Engineer: What surface does the binder cover on this lipocalin/cytosolic fatty-acid binding domain-containing protein from Baetidae?

Analyst: A largely hydrophobic patch of loops, with neighbouring helices and strands. Every structure and binding outcome here is a computed prediction, with no assay behind it.

Engineer: The target sequence is: MSSYCYLLLLLATFSAVVTAQRPSFGRCPSMNNLPAVELHKLKGQWYEVERSFYMFELHRKCIGVYIQPQGKVAKLTTTFKNRITDNTGTDEATATQYGNNSPKLRVIVEGSMSDPIRRALPGSGDYYVLATDYDNYAVIYSCSNMASLLHADLVWVLSRERELSPKFRVDIYDAMIKHGLKSDILTLTNQKSCS

The starting binder, 84 residues long, is: LSLKNAALLFSNAMAFIMERVDDEEEVRRRFERFLDAFLRVFRRLAREAGEENPEEFERSLRDDLRDSFIIMLERARERRERER

Modelled complex:
Amino acid sequence: MSSYCYLLLLLATFSAVVTAQRPSFGRCPSMNNLPAVELHKLKGQWYEVERSFYMFELHRKCIGVYIQPQGKVAKLTTTFKNRITDNTGTDEATATQYGNNSPKLRVIVEGSMSDPIRRALPGSGDYYVLATDYDNYAVIYSCSNMASLLHADLVWVLSRERELSPKFRVDIYDAMIKHGLKSDILTLTNQKSCS
Amino acid sequence: LSLKNAALLFSNAMAFIMERVDDEEEVRRRFERFLDAFLRVFRRLAREAGEENPEEFERSLRDDLRDSFIIMLERARERRERER
Repeated sequence: MSSYCYLLLLLATFSAVVTAQRPSFGRCPSMNNLPAVELHKLKGQWYEVERSFYMFELHRKCIGVYIQPQGKVAKLTTTFKNRITDNTGTDEATATQYGNNSPKLRVIVEGSMSDPIRRALPGSGDYYVLATDYDNYAVIYSCSNMASLLHADLVWVLSRERELSPKFRVDIYDAMIKHGLKSDILTLTNQKSCS
Repeated sequence: LSLKNAALLFSNAMAFIMERVDDEEEVRRRFERFLDAFLRVFRRLAREAGEENPEEFERSLRDDLRDSFIIMLERARERRERER
């Protein structure tokens, strides 16, 4: 292999490694082959244990989501602490399944703002349950098309415990790879000193 | 341009900048410029929706994003220290 080709390969490798989060080429992928999701089985307390980079959550620690399903609709109560002030906060949202046992959910952030604003908030939009065993973990995916032919992938790993048992990581990462997502986009969410 | 897409553009732009620009004053200037642009999208949507008092929510968004920026700066400083 010539020195010229070796140099080009090194430059390409370095560029791929430097960015913790980057847009992906193409439109958002189709999520047509996801397993059915029984929303009532997601009931109860979940903790965010890993996520892709998202600046709007970076100031938060101890992120938990309490899910209260009723039919195709679930009330989501997110709790968190601010990493800087240690103040506790909460957000409310409603998740609605697109159809019977659909793995696709429409999430709308609730609050004092009007419907048009709440639907436009960063936390609102379409979310997919990529994988879950209901009792231990759930992998949540959201995608947005960006300018031109780029998209952004967001992933959250939820666990029933504040620490994810290592035995579930293989199943979680396999589910991500199955849909073209690399596990190296995930970082640990701070779940320390939460009481 | 939706607020969600503006948020993702802001987030991706900051991730890119934090990995490539070491001058903290320039990084801060770029953050404030992007924050202002993002909040202009919010204010436009609030005006179009007829919101009476969007100011408290806008202040909350600003404060949250500035707190996130503090965390980003801390992480960047730690990376540079490890690379010395």

Analyst: Its first and third helices flank the target's M55 and F56. The end of its second helix and the following loop meet target I117.

Engineer: The first step is L3F+A15H+M72L. Binder L3 rests on target A120, L121 and P122, A15 on F53, and M72 on F53, M55 and L58. Is the predicted binder better, worse or equivalent?

Analyst: Better, so this becomes the current lead. All three positions keep their partners. The larger F3 and H15 may cover these nonpolar surfaces more fully, but the gain cannot be assigned to any one substitution.

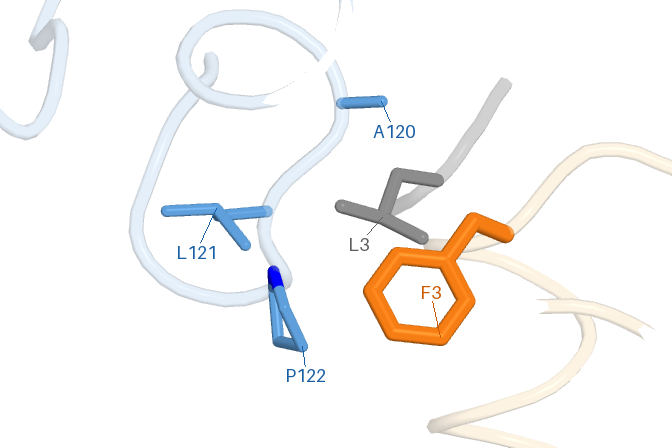
L3F beside target A120, L121 and P122, with the old side chain gray, the new one orange and target residues blue. Throughout, dashed lines are the polar contacts of just the one model drawn; the text follows the consensus of the predictions, so the two can differ.

Engineer: Binder loop residue E51 touches target M113 and I117 and hydrogen-bonds to the backbone and side chain of S114. How does E51D affect the modelled bound state?

Analyst: It is essentially unaltered, and the lead keeps E51. Aspartate retains I117 and the bond to the S114 backbone, which may be enough.

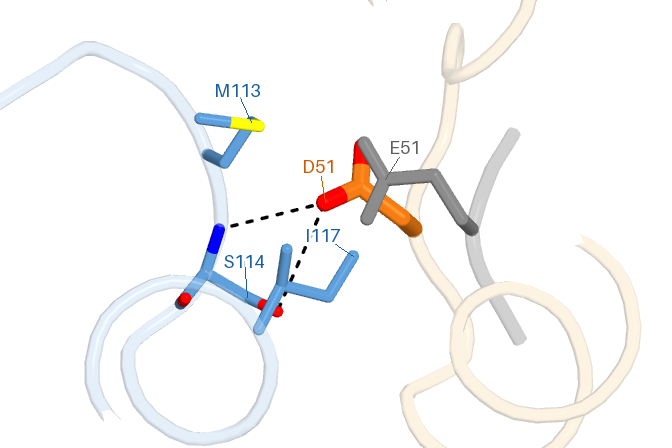
E51D with target M113, S114 and I117.

Engineer: Next is S11F+L45W+R75L. Binder S11 hydrogen-bonds to the target's M55 backbone, L45 lies against I117, and R75 is near the like-charged R51. Predicted binding: up, down or flat?

Analyst: Down, so none is kept. F11 contacts target M55 and F56 but loses the hydrogen bond, W45 adds A120, and L75 leaves the interface. Binder A7 and F10 lose contacts too, suggesting that added bulk unsettles the first helix, though no substitution is isolated.

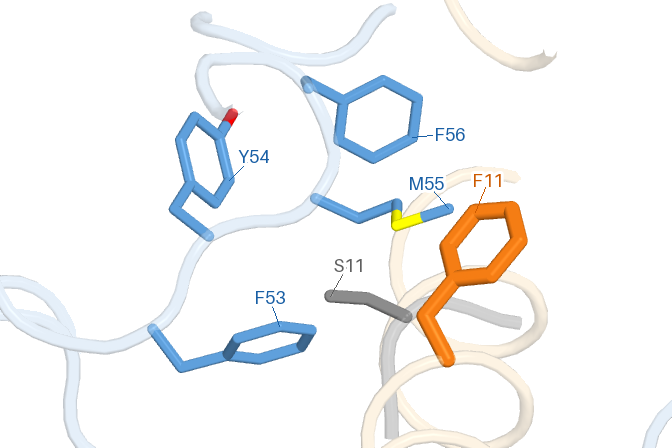
S11F with target F53, Y54, M55 and F56.

Engineer: Binder F3, early in the first helix, covers target A120, L121 and P122. Does F3S improve predicted binding?

Analyst: No, it makes it worse. Serine touches A120 and bonds to its backbone but gives up L121 and P122. A new hydrogen bond apparently cannot replace that hydrophobic cover.

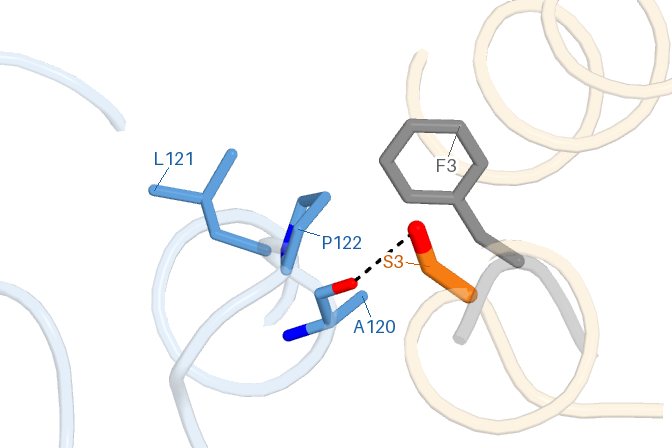
F3S with target A120, L121 and P122.

Engineer: Binder L65, in the third helix, sits against target M55 and F56. After L65Q, does predicted binding go down?

Analyst: No, it stays level, and L65 remains. Glutamine keeps F56 and loses M55, while binder F10 gains F56, perhaps compensating.

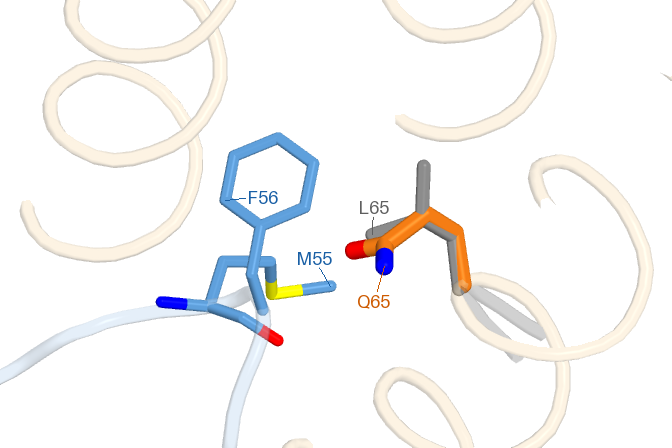
L65Q with target M55 and F56.

Engineer: Now A7N+A46M+F69Y. Binder A7 nestles against target F56 and P122, while A46 grazes I117 and F69 grazes M55. Is the binder predicted to become less effective?

Analyst: Yes, far less, and the set is dropped. M46 gains target M113 and I117, but N7 and Y69 hold no steady contact. A larger polar group may fit poorly in the nonpolar niche at position 7, although the other substitutions could contribute.

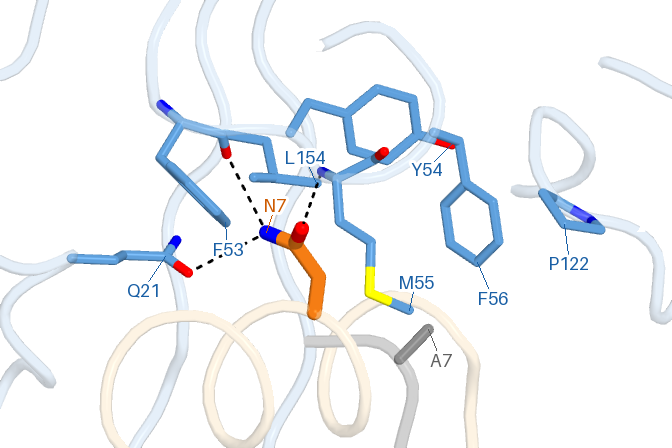
A7N with nearby target residues including M55, F56 and P122.

Engineer: Binder E19 has no stable target contact in the current lead. Evaluate E19W: better, worse or equivalent in the prediction?

Analyst: Equivalent, so it is not adopted. Tryptophan only brushes target Q21, probably burying too little surface to matter.

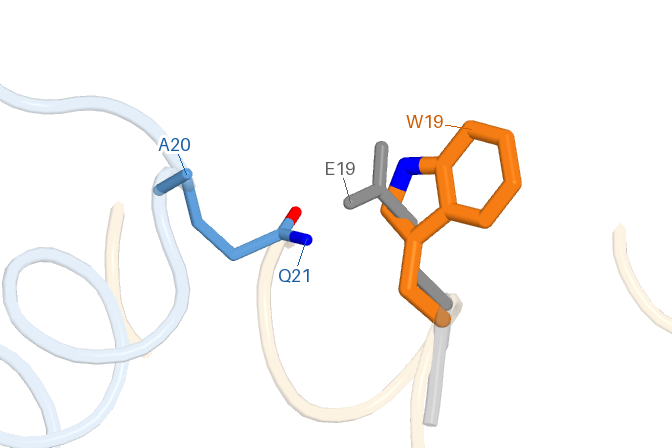
E19W near target A20 and Q21.

Engineer: Consider A7S+F57G+F69L. Binder A7 meets target F56 and P122, F57 meets M113 and L121, and F69 skims M55. What happens to the computed bound state?

Analyst: It is about as stable, and the lead is unchanged. S7 keeps F56, while G57 and L69 only skim M113 and M55 respectively. Position 7 seems to tolerate serine's small size. Binder F42 gains target M113, which may offset losing the ring at 57.

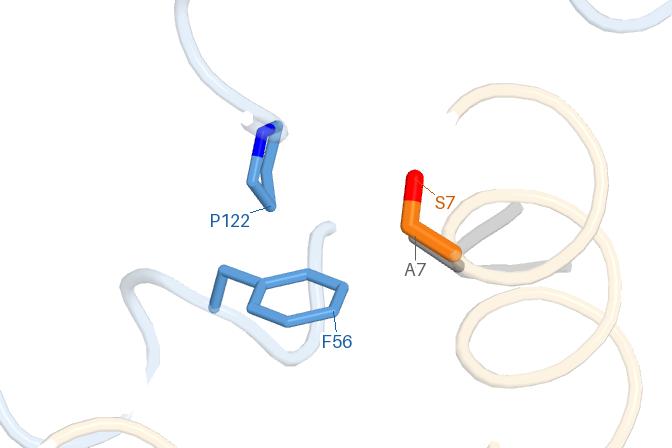
A7S with target F56 and P122.

Engineer: Binder H15 leans on target F53. Is predicted binding up, down or flat after H15Q?

Analyst: Flat, so histidine stays. Glutamine keeps F53 and adds target Q21, suggesting that a ring is not required here.

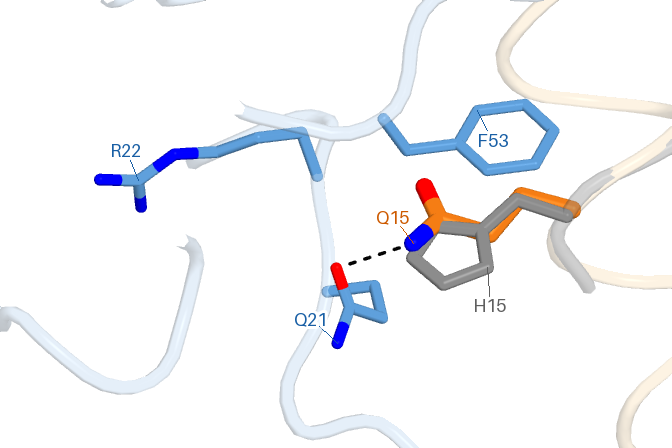
H15Q with target Q21, R22 and F53.

Engineer: Binder S60, in the third helix, makes no lasting contact with the target. Does S60R improve modelled binding?

Analyst: Yes, and it joins the current lead. R60 makes no lasting contact either. Elsewhere, binder M18 gains target F53 while L72 loses it, but the contacts do not explain the gain. Arginine generally suits helices better than serine, so the effect may lie within the binder.

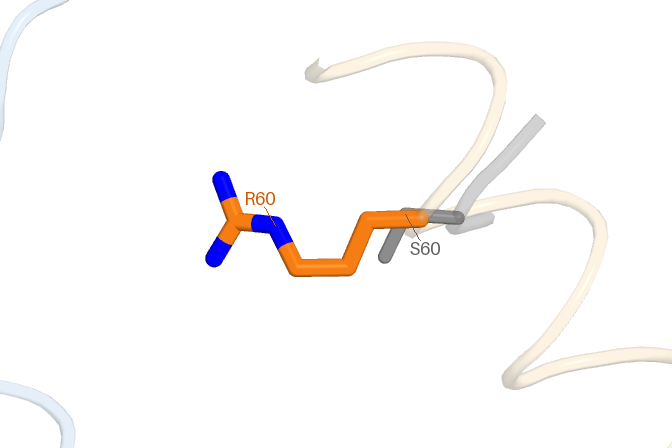
S60R, with no target residue close enough to be drawn.

Engineer: Binder K4 hydrogen-bonds to the backbone of target S124. Does predicted binding fall with K4R?

Analyst: No, it holds level, and K4 stays. R4 keeps that bond and adds others to target S142, S144 and the A120 backbone. These may do little more than replace bonds to water.

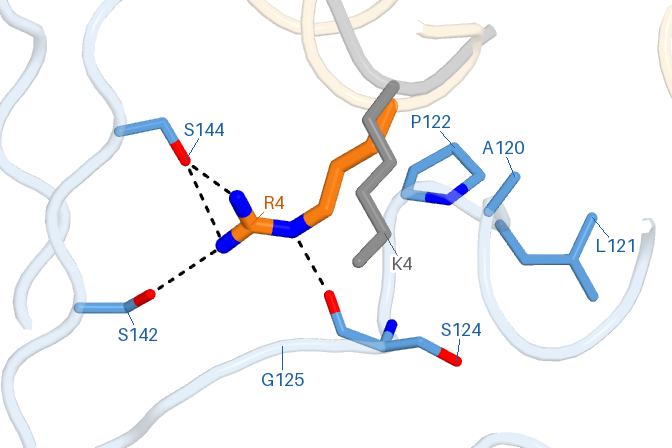
K4R with target residues including A120, S124, S142 and S144.

Engineer: Take S11Y+F57W+I70M. Binder S11 bonds to the target's M55 backbone, F57 covers M113 and L121, and I70 touches I84. Does the prediction make this binder less effective?

Analyst: Yes, by a wide margin, so it is discarded. W57 keeps both partners, M70 only grazes I84, and Y11 contacts M55 without the hydrogen bond. Binder F3, A7 and F10 each lose a partner. Crowding at position 11 is again a plausible but unproven cause.

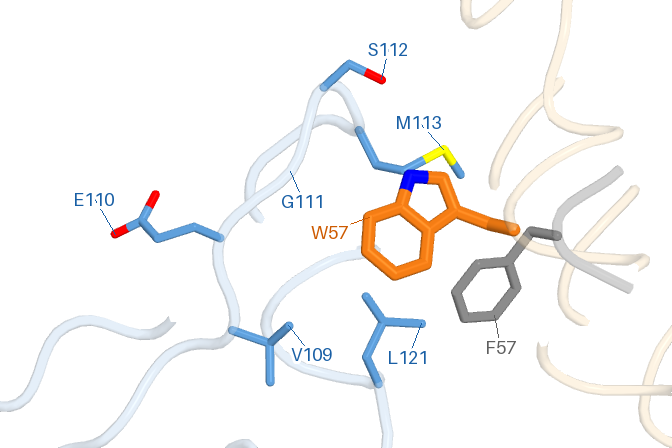
F57W with target residues including S112, M113 and L121.

Engineer: Back to binder E51, which touches target M113 and I117 and bonds to S114. With E51Y, is the modelled binder better, worse or equivalent?

Analyst: Worse, and glutamate stays. Tyrosine retains M113 and I117 but makes no hydrogen bond to S114. Since aspartate keeps the backbone bond and is tolerated alone, that bond probably matters.

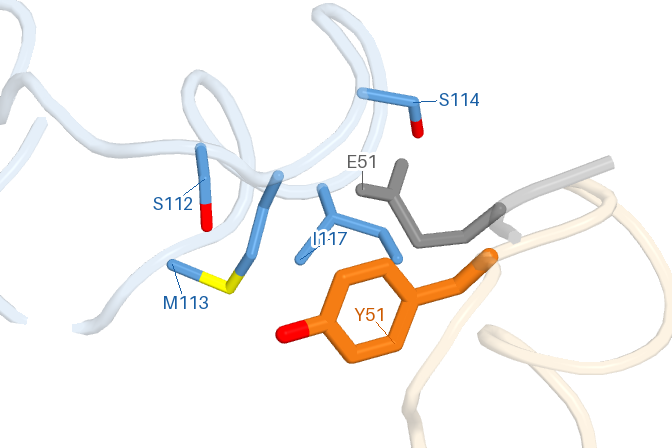
E51Y with target S112, M113, S114 and I117.

Engineer: Then F3L+R33P+E51D. Binder F3 covers target A120, L121 and P122, R33 has no steady partner, and E51 engages M113, S114 and I117. How does the predicted bound state respond?

Analyst: It is strongly destabilised, and nothing carries forward. L3 loses P122, D51 loses I117 but still bonds to the S114 backbone, and P33 has no partner. Proline may distort the second helix, whose F31 and L45 lose target contacts. E51D alone is neutral in the earlier lead, but the effects of F3L and R33P cannot be separated.

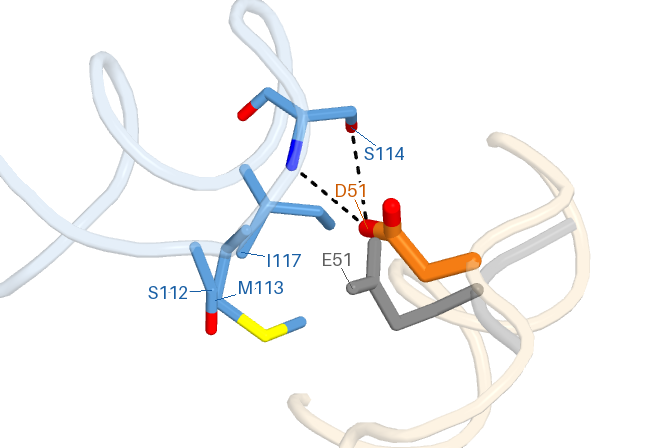
E51D with target S112, M113, S114 and I117.

Engineer: Binder F16 rests on target A16. Does F16Y send predicted binding up, down or leave it flat?

Analyst: Flat, so F16 stays. Tyrosine loses target A16 and just brushes T19, suggesting that this contact contributes little.

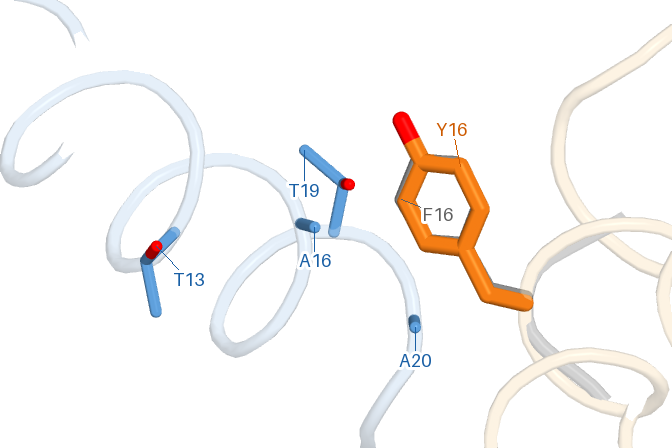
F16Y with target T13, A16, T19 and A20.

Engineer: Binder I71 sits among target L58, R83 and I84. Is I71V expected to improve binding?

Analyst: No, it is roughly neutral and is not kept. Valine reaches the same residues, so the smaller branched side chain seems sufficient. A new salt bridge from binder E74 to target R83 brings no evident net gain.

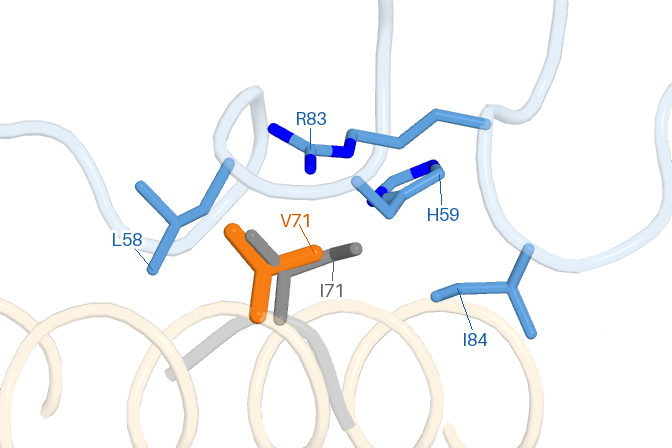
I71V with target L58, H59, R83 and I84.

Engineer: Now S11F+F57L+S68T. Binder S11 and S68 both bond to the target's M55 backbone, S68 also bonds to H59, and F57 contacts M113 and L121. Does computed binding go down?

Analyst: Yes, steeply, so the lead stands. The binder shifts on the target. F11 loses its hydrogen bond, L57 loses L121, and T68 keeps its bonds to M55 and the H59 side chain but not the H59 backbone. Binder F3 and A7 lose P122. Each set with an aromatic at 11 fares badly, which implicates that position without isolating it.

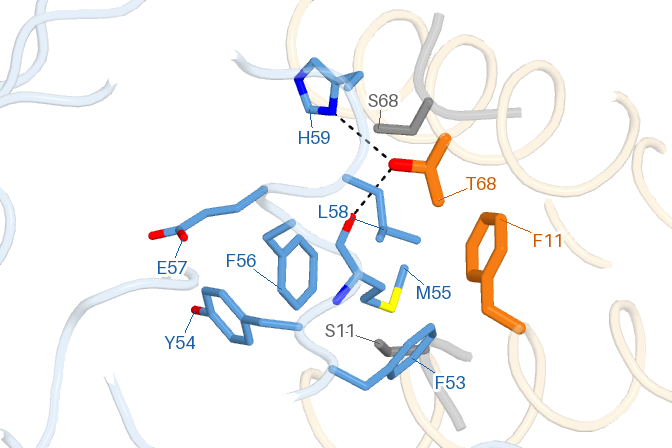
S68T and S11F with target residues including M55, F56, L58 and H59.

Engineer: Binder R30, in the second helix, has no steady target partner. Is R30W predicted to make the binder less effective?

Analyst: No, equally effective, and R30 stays. Tryptophan finds no steady partner either, which probably explains the lack of effect.

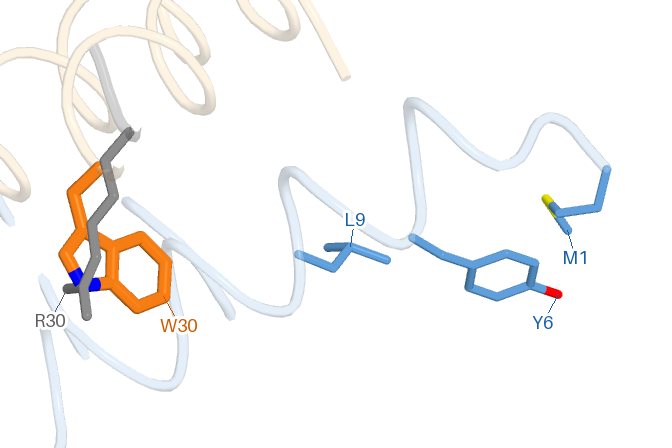
R30W near target M1, Y6 and L9.

Engineer: Which design is best overall?

Analyst: The one carrying L3F+A15H+M72L+S60R, predicted to bind better than the start through a confidently modelled interface. Its sequence is: LSFKNAALLFSNAMHFIMERVDDEEEVRRRFERFLDAFLRVFRRLAREAGEENPEEFERRLRDDLRDSFIILLERARERRERER

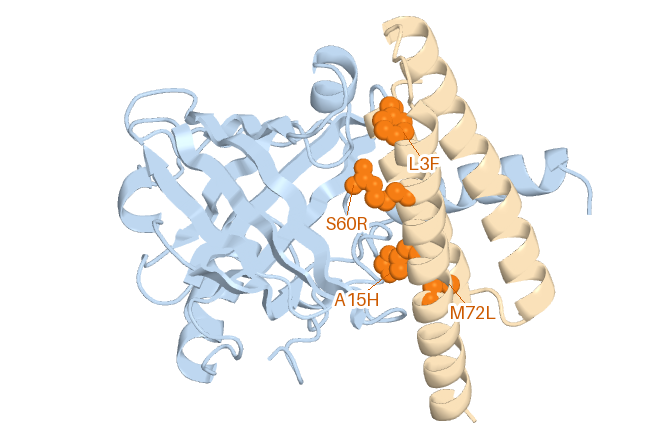
The whole final complex, with the target pale blue, the binder pale orange and side chains that differ from the start as orange spheres.

Engineer: What does this target want from a binder?

Analyst: The predictions favor hydrophobic cover with a few well-placed hydrogen bonds. At binder position 3, they favor a large nonpolar side chain spanning target A120, L121 and P122. At 51, they favor an acidic residue that bonds to the target's S114 backbone. Around target M55 and F56, they favor a small residue at 7 and serines at 11 and 68 bonding to the backbone, though that evidence comes from combined substitutions. Binder F10, M14, F38 and L72 supply the surrounding nonpolar surface, and isoleucine or valine at 71 suits target L58 and I84. Arginine at 60 is favored without direct contact.

The predictions disfavor serine at 3 and tyrosine at 51 and, less certainly, aromatics at 11, asparagine at 7 and proline within the second helix. Extra hydrogen bonds at 4 and tryptophans at 19 or 30 bring no predicted benefit.